# Substitutions in a minibinder against a Mitsuokella YopX domain protein

The binder covers a mostly helical patch on the YopX protein domain-containing protein from Mitsuokella. Near the target's N-terminus, a helix presents lysines, tyrosines and a methionine. A later stretch of the chain adds leucines and a phenylalanine, flanked by loops bearing an arginine and a serine. The result is a hydrophobic surface with positive charges around it.

The binder has 74 residues and meets this surface with two helices. All structures and binding effects described here come from model predictions, and none is an experimental measurement.

Target sequence: MSKYEKMAKYLGVEMNAPFNVKAATGYIFGCPYRVTENGIYDRSGNRAQLNELGAMFSGTTKIVPCENKREAMHMGDIFYYIDIDGNIKYGYWMNECKHLGIFGNVFKNKDEAREYSNKIQVILNNRK

Starting binder sequence: NSKEAELAELIEELDFRLDIVAEMIERYQELKKNPGANPAELEVLLSIIKTAIADVIAVAQKIEEEIKKIEAEQ

A model of the two together, with the target as the first chain:
């Protein structure tokens, strides 16, 4: 068993499967991470930073497998998002895009993006 | 027996904790090669490694205690 396989086992995750690191306070460190044969990587394809390693192996954080594939974006993936006017735009995922994922305004499916754009408009237009 | 099983679990934990320290040292060495590395940031990162090393030491001490218990039973 390689050291990265041992790390995945300790974290309770499958190799190459995305996961989040959640503090006891509910704060979610960068996301998602995955353990590969070559290292532990973040969403952008960079190796997890030393403070992120400290967090995930501290014994004080919760390791949460990522069930929603929208958080598992890789460099060059096509993604859709809702722009400021409510229109559906697309792009190619890059390291600079990772902040969009924090708000969840990243979709792998155009129709899903449109559905949520409509829901958001209803919610905001009818708020009290 | 249960004492030997506990010792084996501690040895496995030690091996794992050493792997964590090795990964952290590798990350630190890569960051140190960056010509724009902030010395204050590097010092904070070293403190994280120091904590991981303290965890290794704690496990090693538990192993020593368990070995002494086993030797006392023989």
């Amino acid at each position: 068993m390689s050291k990265y396989e041992k790390m995945a086992k300790y974290l309770g995750v499958e190799m190459n499967a995305p996961f989040n690191v959640k503090a006891a306070t509910g704060y979610i460190f960068g996301c998602p991470y995955r353990v590969t044969e070559n290292g532990i990587y973040d969403r952008s394809g960079n190796r997890a930073q030393l403070n992120e390693l400290g967090a995930m192996f501290s014994g004080t954080t919760k390791i949460v497998p990522c069930e929603n594939k929208r958080e598992a974006m890789h460099m060059g993936d096509i993604f859709y998002y809702i722009d400021i006017d409510g229109n559906i735009k697309y792009g190619y995922w890059m390291n600079e895009c990772k902040h969009l994922g924090i708000f969840g305004n990243v979709f792998k499916n155009k129709d899903e993006a449109r559905e949520y754009s409509n829901k958001i408009q209803v919610i905001l237009n009818n708020r009290k | 027996n249960s004492k030997e099983a506990e010792l084996a679990e501690l040895i496995e934990e030690l091996d794992f904790r050493l792997d964590i320290v090795a990964e952290m040292i590798e990350r630190y060495q890569e960051l140190k090669k960056n010509p724009g590395a902030n010395p204050a940031e590097l010092e904070v990162l070293l403190s994280i490694i120091k904590t991981a090393i303290a965890d290794v030491i704690a496990v090693a001490q538990k192993i020593e205690e368990e070995i002494k218990k086993i030797e006392a039973e023989q």

Each step is made on the working design, the best so far, and compared with it. Substitutions are always in the binder, and target residues are identified as such.

## Step 1: D15E+F16V+E66T

In helix 1, D15 forms a salt bridge with target K6, and F16 lies against target K6, M7, Y10 and F57. E66, in helix 2, has no lasting contact with the target.

The combination is predicted to improve binding and becomes the working design. E15 and V16 keep the same partners, and T66 stays out of the interface. Binder E12 now pairs with target K9, binder E13 meets target Y10, and binder R27 hydrogen-bonds to the backbone of target A48, while binder E26 loses its salt bridge to target R47. The smaller valine may let the helix settle closer, though no substitution can be credited individually.

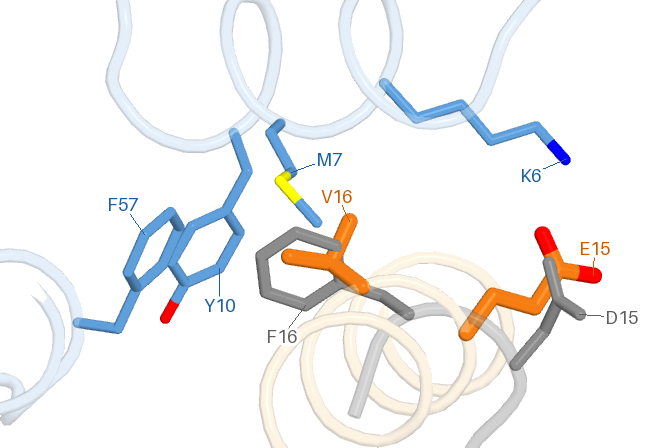
F16V and D15E beside target K6, M7, Y10 and F57, with old side chains in gray, new ones in orange and target residues in blue. Here and below, any dashes link polar atoms that lie close in one sampled model; the text follows the consensus of the predictions, so the two can differ.

## Step 2: D55L

D55, in helix 2, only grazes target S58.

Predicted binding is improved, and the leucine is carried forward. L55 rests against target S58. It probably helps by adding close contact without the cost of stripping water from a carboxylate.

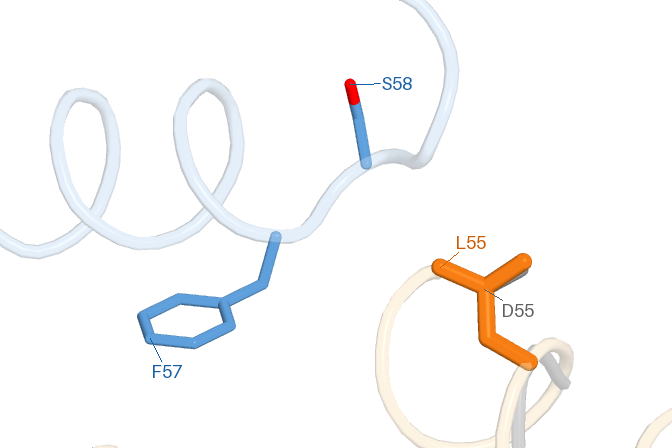
D55L near target F57 and S58.

## Step 3: V16M+I48L+I49M

V16 sits among target K6, M7, Y10 and F57. In helix 2, I48 touches target N51 and I49 touches target L50.

Predicted binding is sharply reduced, and the working design stands. No reliable bound structure emerges, so there are no new contacts to read. Each substitution replaces a β-branched side chain with a differently shaped one, which may upset the fit even though all remain hydrophobic.

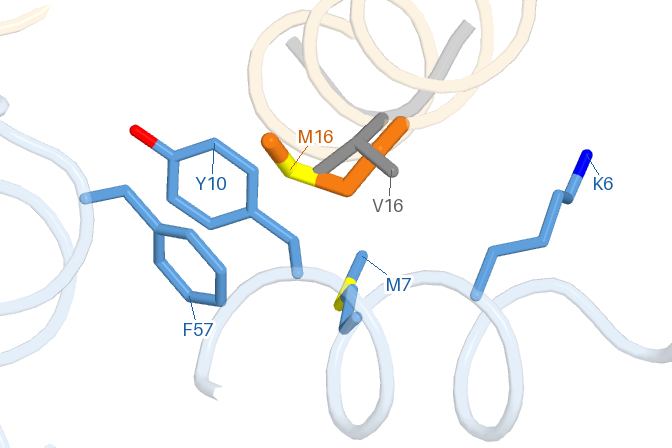
V16M with target K6, M7, Y10 and F57.

## Step 4: V16W

Tryptophan replaces the valine that contacts target K6, M7, Y10 and F57.

This is predicted to impair binding, so valine stays. W16 reaches the same residues, but binder E12 loses its salt bridge with target K9, and binder E13 loses its hydrogen bond and packing with target Y10. The bulky indole probably props the neighboring turn away from the target, which fits the gains at E12 and E13 when phenylalanine is removed in step 1.

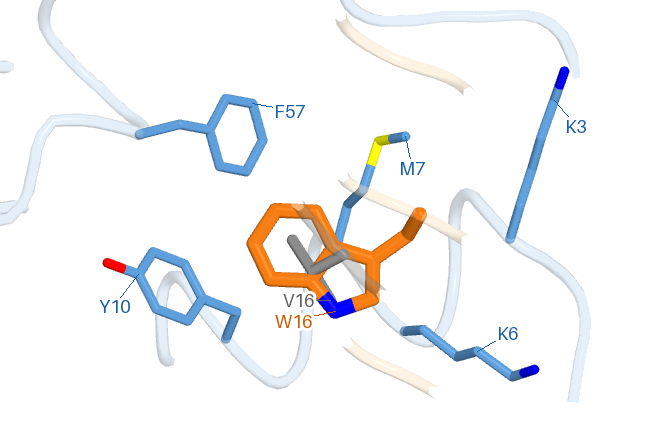
V16W among target K3, K6, M7, Y10 and F57.

## Step 5: R17Q

From helix 1, R17 hydrogen-bonds to target Y10 and to the backbone of target F57.

Predicted binding is reduced, and arginine is retained. Q17 still bonds to target Y10 but no longer to the backbone. The binder shifts, losing the hydrogen bond from its E13 to target Y10 and the contact of its V16 with target F57. Arginine's length and multiple donors appear to hold the helix in register.

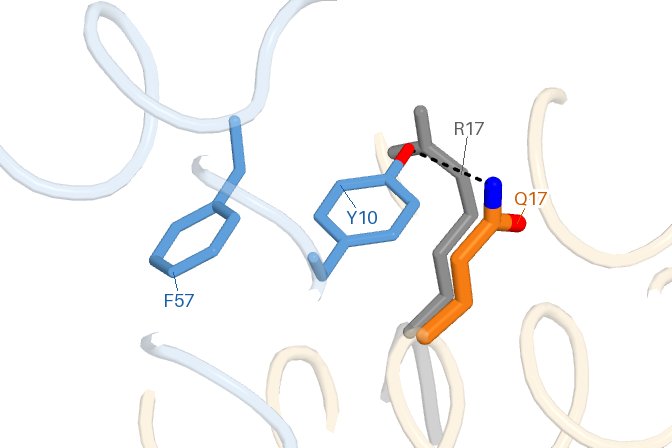
R17Q next to target Y10 and F57.

## Step 6: E13L+E23K+L55R

E13 lies against target Y10 and hydrogen-bonds to it. E23, also in helix 1, does the same with target Y4 and pairs with target R47. L55 contacts target S58.

The set is predicted to impair binding severely and is dropped. The variant cannot be placed on the target with confidence. Every substitution makes the binder more positive, so repulsion from the target's lysines and arginine is a plausible cause.

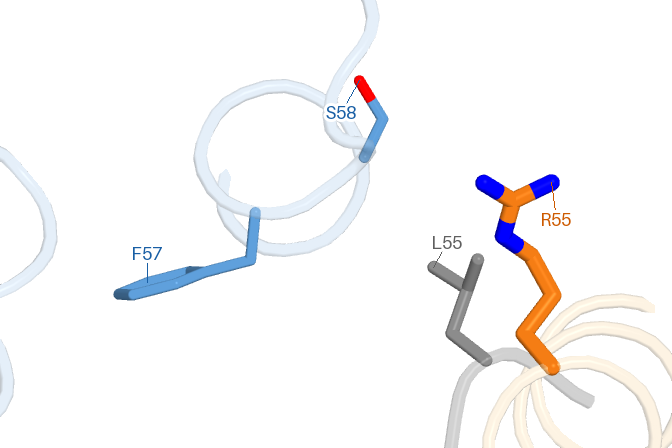
L55R by target F57 and S58, with the variant overlaid on the earlier design's pose.

## Step 7: I20M+I48Y+L55Q

I20, in helix 1, fits against target M7 and F57. I48 meets target N51, and L55 meets target S58.

Predicted binding falls steeply, leaving the working design as it is. The bound arrangement is uncertain. A longer side chain at position 20 or a ring at 48 could crowd the interface, and glutamine may give up leucine's advantage at 55, but these effects cannot be separated.

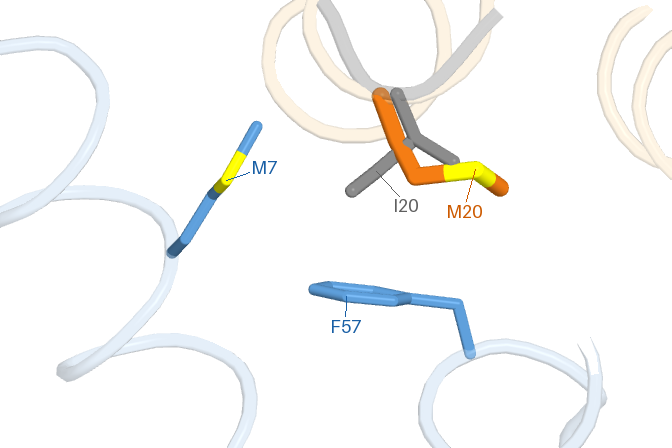
I20M alongside target M7 and F57.

## Step 8: E12R+E13R+R17N+I49V

E12 pairs with target K9, and E13 engages target Y10. R17 links target Y10 to the backbone of target F57, while I49 touches target L50.

Predicted binding is greatly reduced, and nothing is kept. With no dependable complex to inspect, the reason is tentative. The charge reversals put arginines near the target's lysine-rich helix, and asparagine is even shorter than the glutamine of step 5.

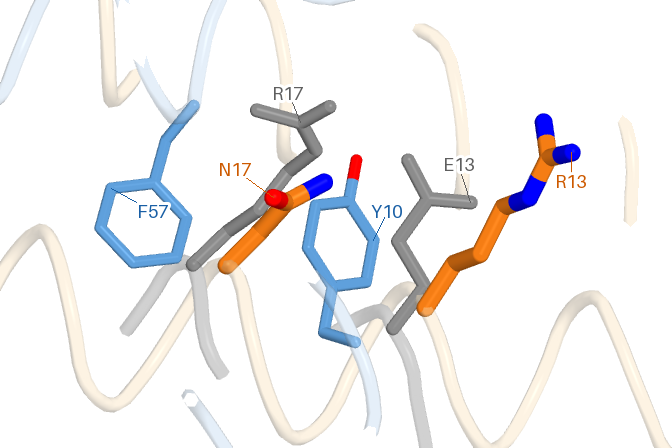
R17N and E13R near target Y10 and F57.

## Step 9: E12V+R17Q+R27Y+L55Y

E12 forms its salt bridge with target K9, R17 bonds to target Y10 and F57, and L55 rests on target S58. R27, in helix 1, lies against target L50 and the like-charged target R47, and hydrogen-bonds to the backbone of target A48.

Together these are predicted to impair binding heavily, and they are set aside. No clear binding mode remains. R17Q is already unfavorable alone, and the larger loss here suggests that at least one other substitution adds to it.

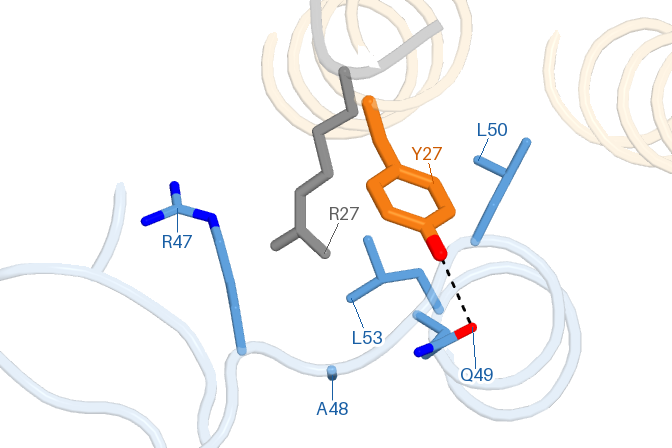
R27Y with target R47, A48, Q49, L50 and L53.

## Step 10: E13F+R17Y+I20F

Aromatic rings enter successive turns of helix 1. They replace E13 at target Y10, R17 at target Y10 and F57, and I20 at target M7 and F57.

Predicted binding is far weaker, so the working design is unaltered. The binder's position on the target is unresolved. The rings may be too bulky for this face of the helix, and tyrosine is unlikely to reproduce arginine's hydrogen bonds.

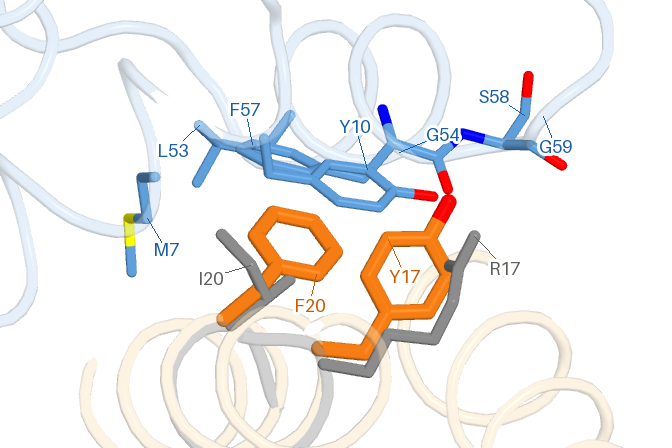
I20F and R17Y, overlaid on the earlier design's pose, with target M7, Y10, L53, G54, F57, S58 and G59.

## Step 11: E12L

Leucine replaces the helix 1 glutamate that pairs with target K9.

Predicted binding is improved, and L12 joins the working design. The salt bridge gives way to packing against target K6 and K9. Lysine has a long hydrocarbon stem beneath its charge, and covering these stems may be worth more than an ion pair exposed to water.

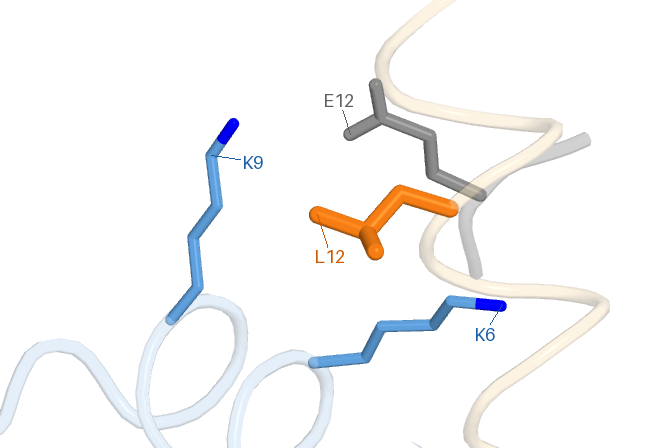
E12L beside target K6 and K9.

## Step 12: R17D+M24V+L55K

R17 hydrogen-bonds to target Y10 and the backbone of target F57. M24, further along helix 1, covers target L50 and L53, and L55 touches target S58.

A large loss of binding is predicted, and the set is discarded. The modelled complex is too uncertain to show why. Aspartate cannot normally donate a hydrogen bond to a backbone carbonyl, valine lacks methionine's reach, and lysine returns a charge to position 55. Any of these could contribute.

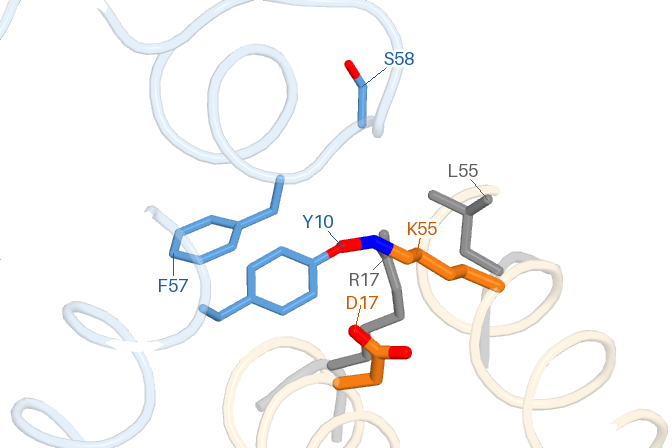
L55K and R17D with target Y10, F57 and S58.

## Step 13: R17Y

Tyrosine takes the place of the arginine spanning target Y10 and the backbone of target F57.

This alone is predicted to impair binding drastically, and R17 stays. No trustworthy placement is found. A rigid ring with one hydroxyl probably cannot bridge the two sites as arginine does, and this substitution may be enough to account for step 10.

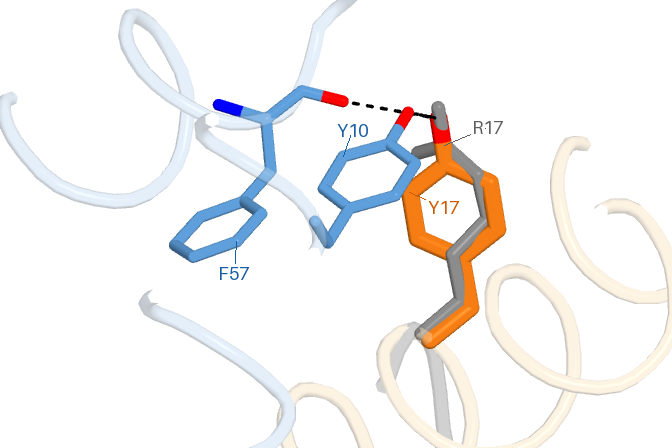
R17Y facing target Y10 and F57.

## Step 14: L45N

L45, in helix 2, leans on target L50.

Asparagine is predicted to improve binding and is adopted. N45 still touches target L50. On helix 1, binder E23 gains a salt bridge with target K3 and packing with target Y4, and binder R27 meets target Q49. The local contact does not explain the gain, though the distant changes suggest a small adjustment in how the binder sits.

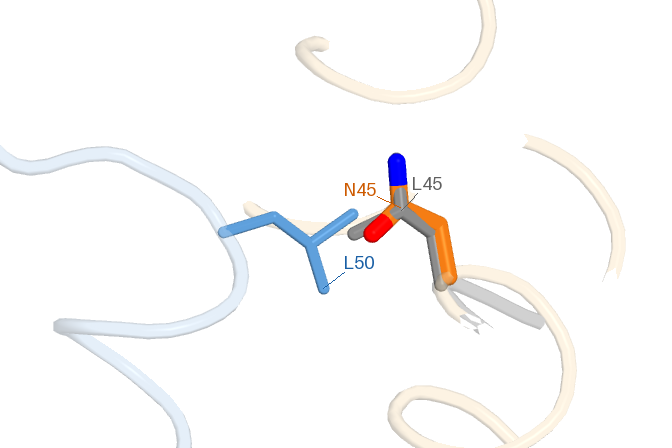
L45N next to target L50.

## Step 15: I20V+R27Q

I20 contacts target M7 and F57. R27 lies along target Q49, L50 and L53 and bonds to the backbone of target A48, with its charge close to target R47.

Predicted binding is improved, and both substitutions go forward. V20 keeps isoleucine's partners. Q27 hydrogen-bonds to the backbone of target A48 and L50 and touches target Q49 and L50. Binder E23 gains contact with target L53 but loses its salt bridge to target K3 and its packing with target Y4. Relief of charge repulsion and the added backbone bond are likely reasons, although valine may also contribute.

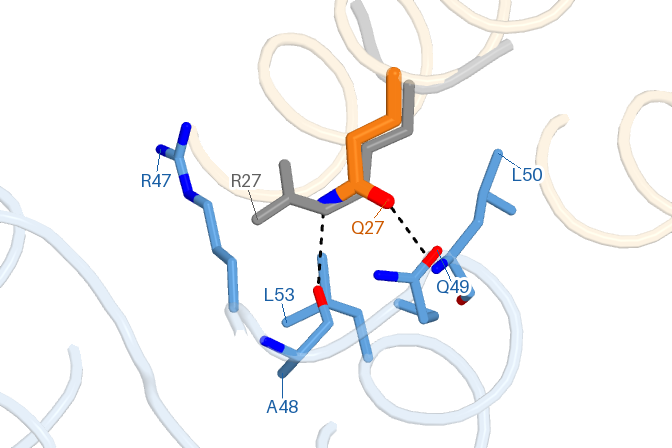
R27Q among target R47, A48, Q49, L50 and L53.

## Step 16: E9P+E23I+A52H+E71R

E23 hydrogen-bonds to target Y4, pairs with target R47 and touches target L53. Binder E9 in helix 1, and A52 and E71 in helix 2, make no persistent target contact.

The combination is predicted to improve binding and becomes the working design. I23 nestles against target Y4 and M7, while binder E30 takes over the salt bridge with target R47. H52 reaches target G54 and F57 and hydrogen-bonds to that glycine's backbone. P9 and R71 remain off the interface. The gain plausibly comes from hydrophobic contact at 23 and from filling the space over the glycine, but neither is tested alone.

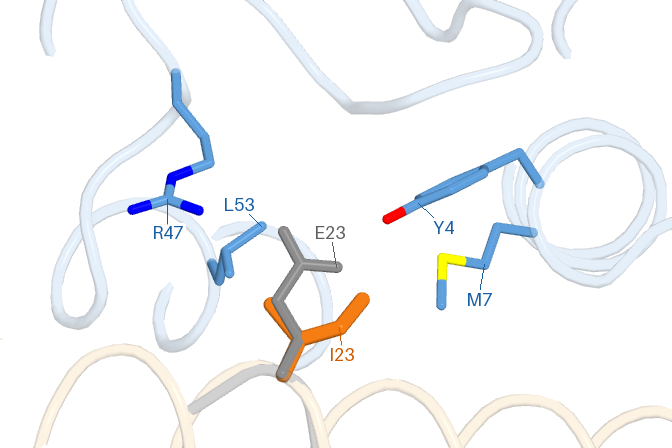
E23I with target Y4, M7, R47 and L53.

## Step 17: I49V

I49 rests against target L50, and valine shortens it by one carbon.

Predicted binding is essentially unchanged, and the working design keeps isoleucine. V49 still reaches target L50, although binder I23 loses contact with target M7. The extra carbon appears to matter little.

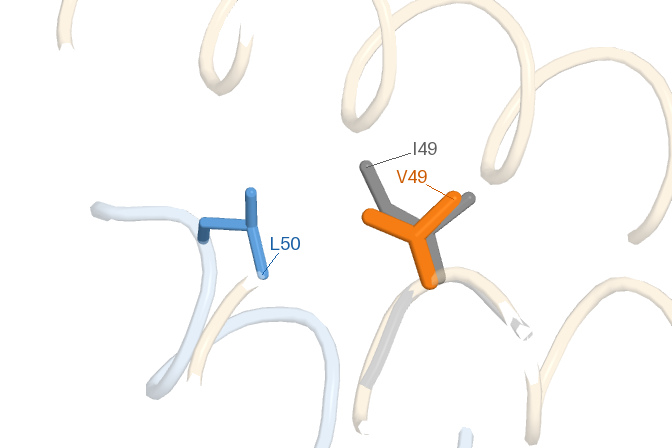
I49V beside target L50.

## Step 18: E15S+M24Q+Q27L+E30R

E15 and E30 form salt bridges with target K6 and R47, respectively. M24 covers target L50 and L53. Q27 touches target R47 and L50 and bonds to the backbone of target A48 and L50.

Predicted binding is reduced, so none of these is retained. S15 hydrogen-bonds to target K6, and Q24 keeps methionine's partners while bonding to the backbone of target L50. L27 only touches target L50, and R30 has no stable partner. Binder V20 and I23 both lose target M7, with I23 gaining target L53. The lost salt bridges and Q27 backbone bonds probably outweigh the new contacts.

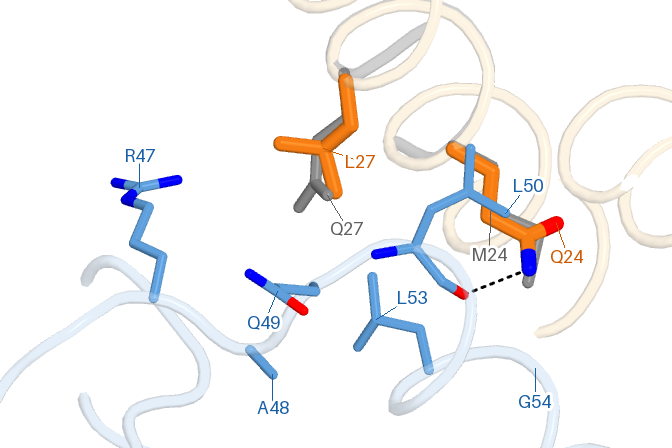
Q27L and M24Q near target R47, A48, Q49, L50, L53 and G54.

## Step 19: N45D

N45, which contacts target L50, becomes its negatively charged counterpart.

Predicted binding stays about the same, and asparagine remains. D45 keeps the contact and forms no salt bridge with the target, suggesting that either small polar side chain serves here.

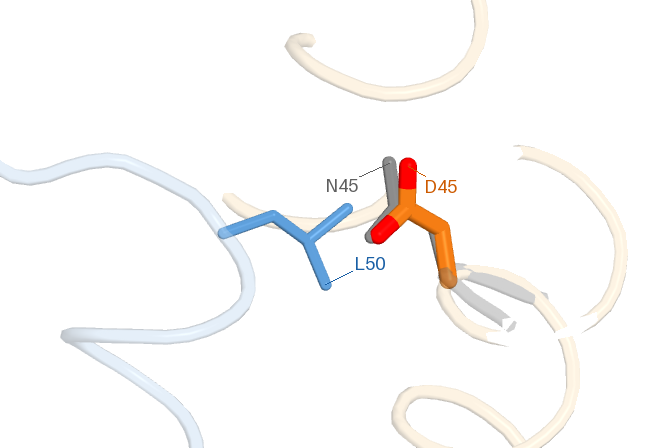
N45D alongside target L50.

## The resulting design

The best design is the one from step 16, with predicted binding far better than at the start. It carries E9P+E12L+D15E+F16V+I20V+E23I+R27Q+L45N+A52H+D55L+E66T+E71R, and its interface is modelled with confidence.

Final binder sequence: NSKEAELAPLILELEVRLDVVAIMIEQYQELKKNPGANPAELEVNLSIIKTHIALVIAVAQKIEETIKKIRAEQ

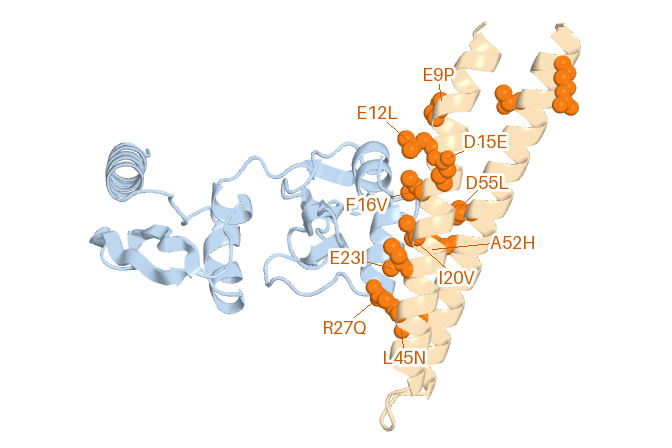
The whole final complex, with the target in pale blue, the binder in pale orange and side chains that differ from the start as orange spheres.

## What this target wants from a binder

The predictions favor a row of modest aliphatic side chains on helix 1, which carries most of the interface. Binder L12 covers target K6, K9 and Y10. Binder V16, V20 and I23 follow the surface formed by target Y4, M7, Y10 and F57, and binder M24 extends the row to target L50 and L53.

Around this row, they favor polar side chains that reach the target's backbone. The clearest case is binder R17, which links target Y10 and F57 and tolerates neither replacement tried alone. A neutral Q27 bonds to target A48 and L50, while binder E15 and E30 pair with target K6 and R47, though the evidence for these comes from combined substitutions.

On helix 2, the predictions favor leucine at 55 against target S58, a small polar residue at 45, and isoleucine or valine at 49 beside target L50. Binder I48 adds contact with target L50 and N51, and H52, introduced with other substitutions, fits over target G54.

The predictions argue against a bulky ring at position 16 and against losing arginine at 17. Less directly, they also discourage crowding helix 1 with aromatics and placing positive charge opposite the target's lysines or its R47.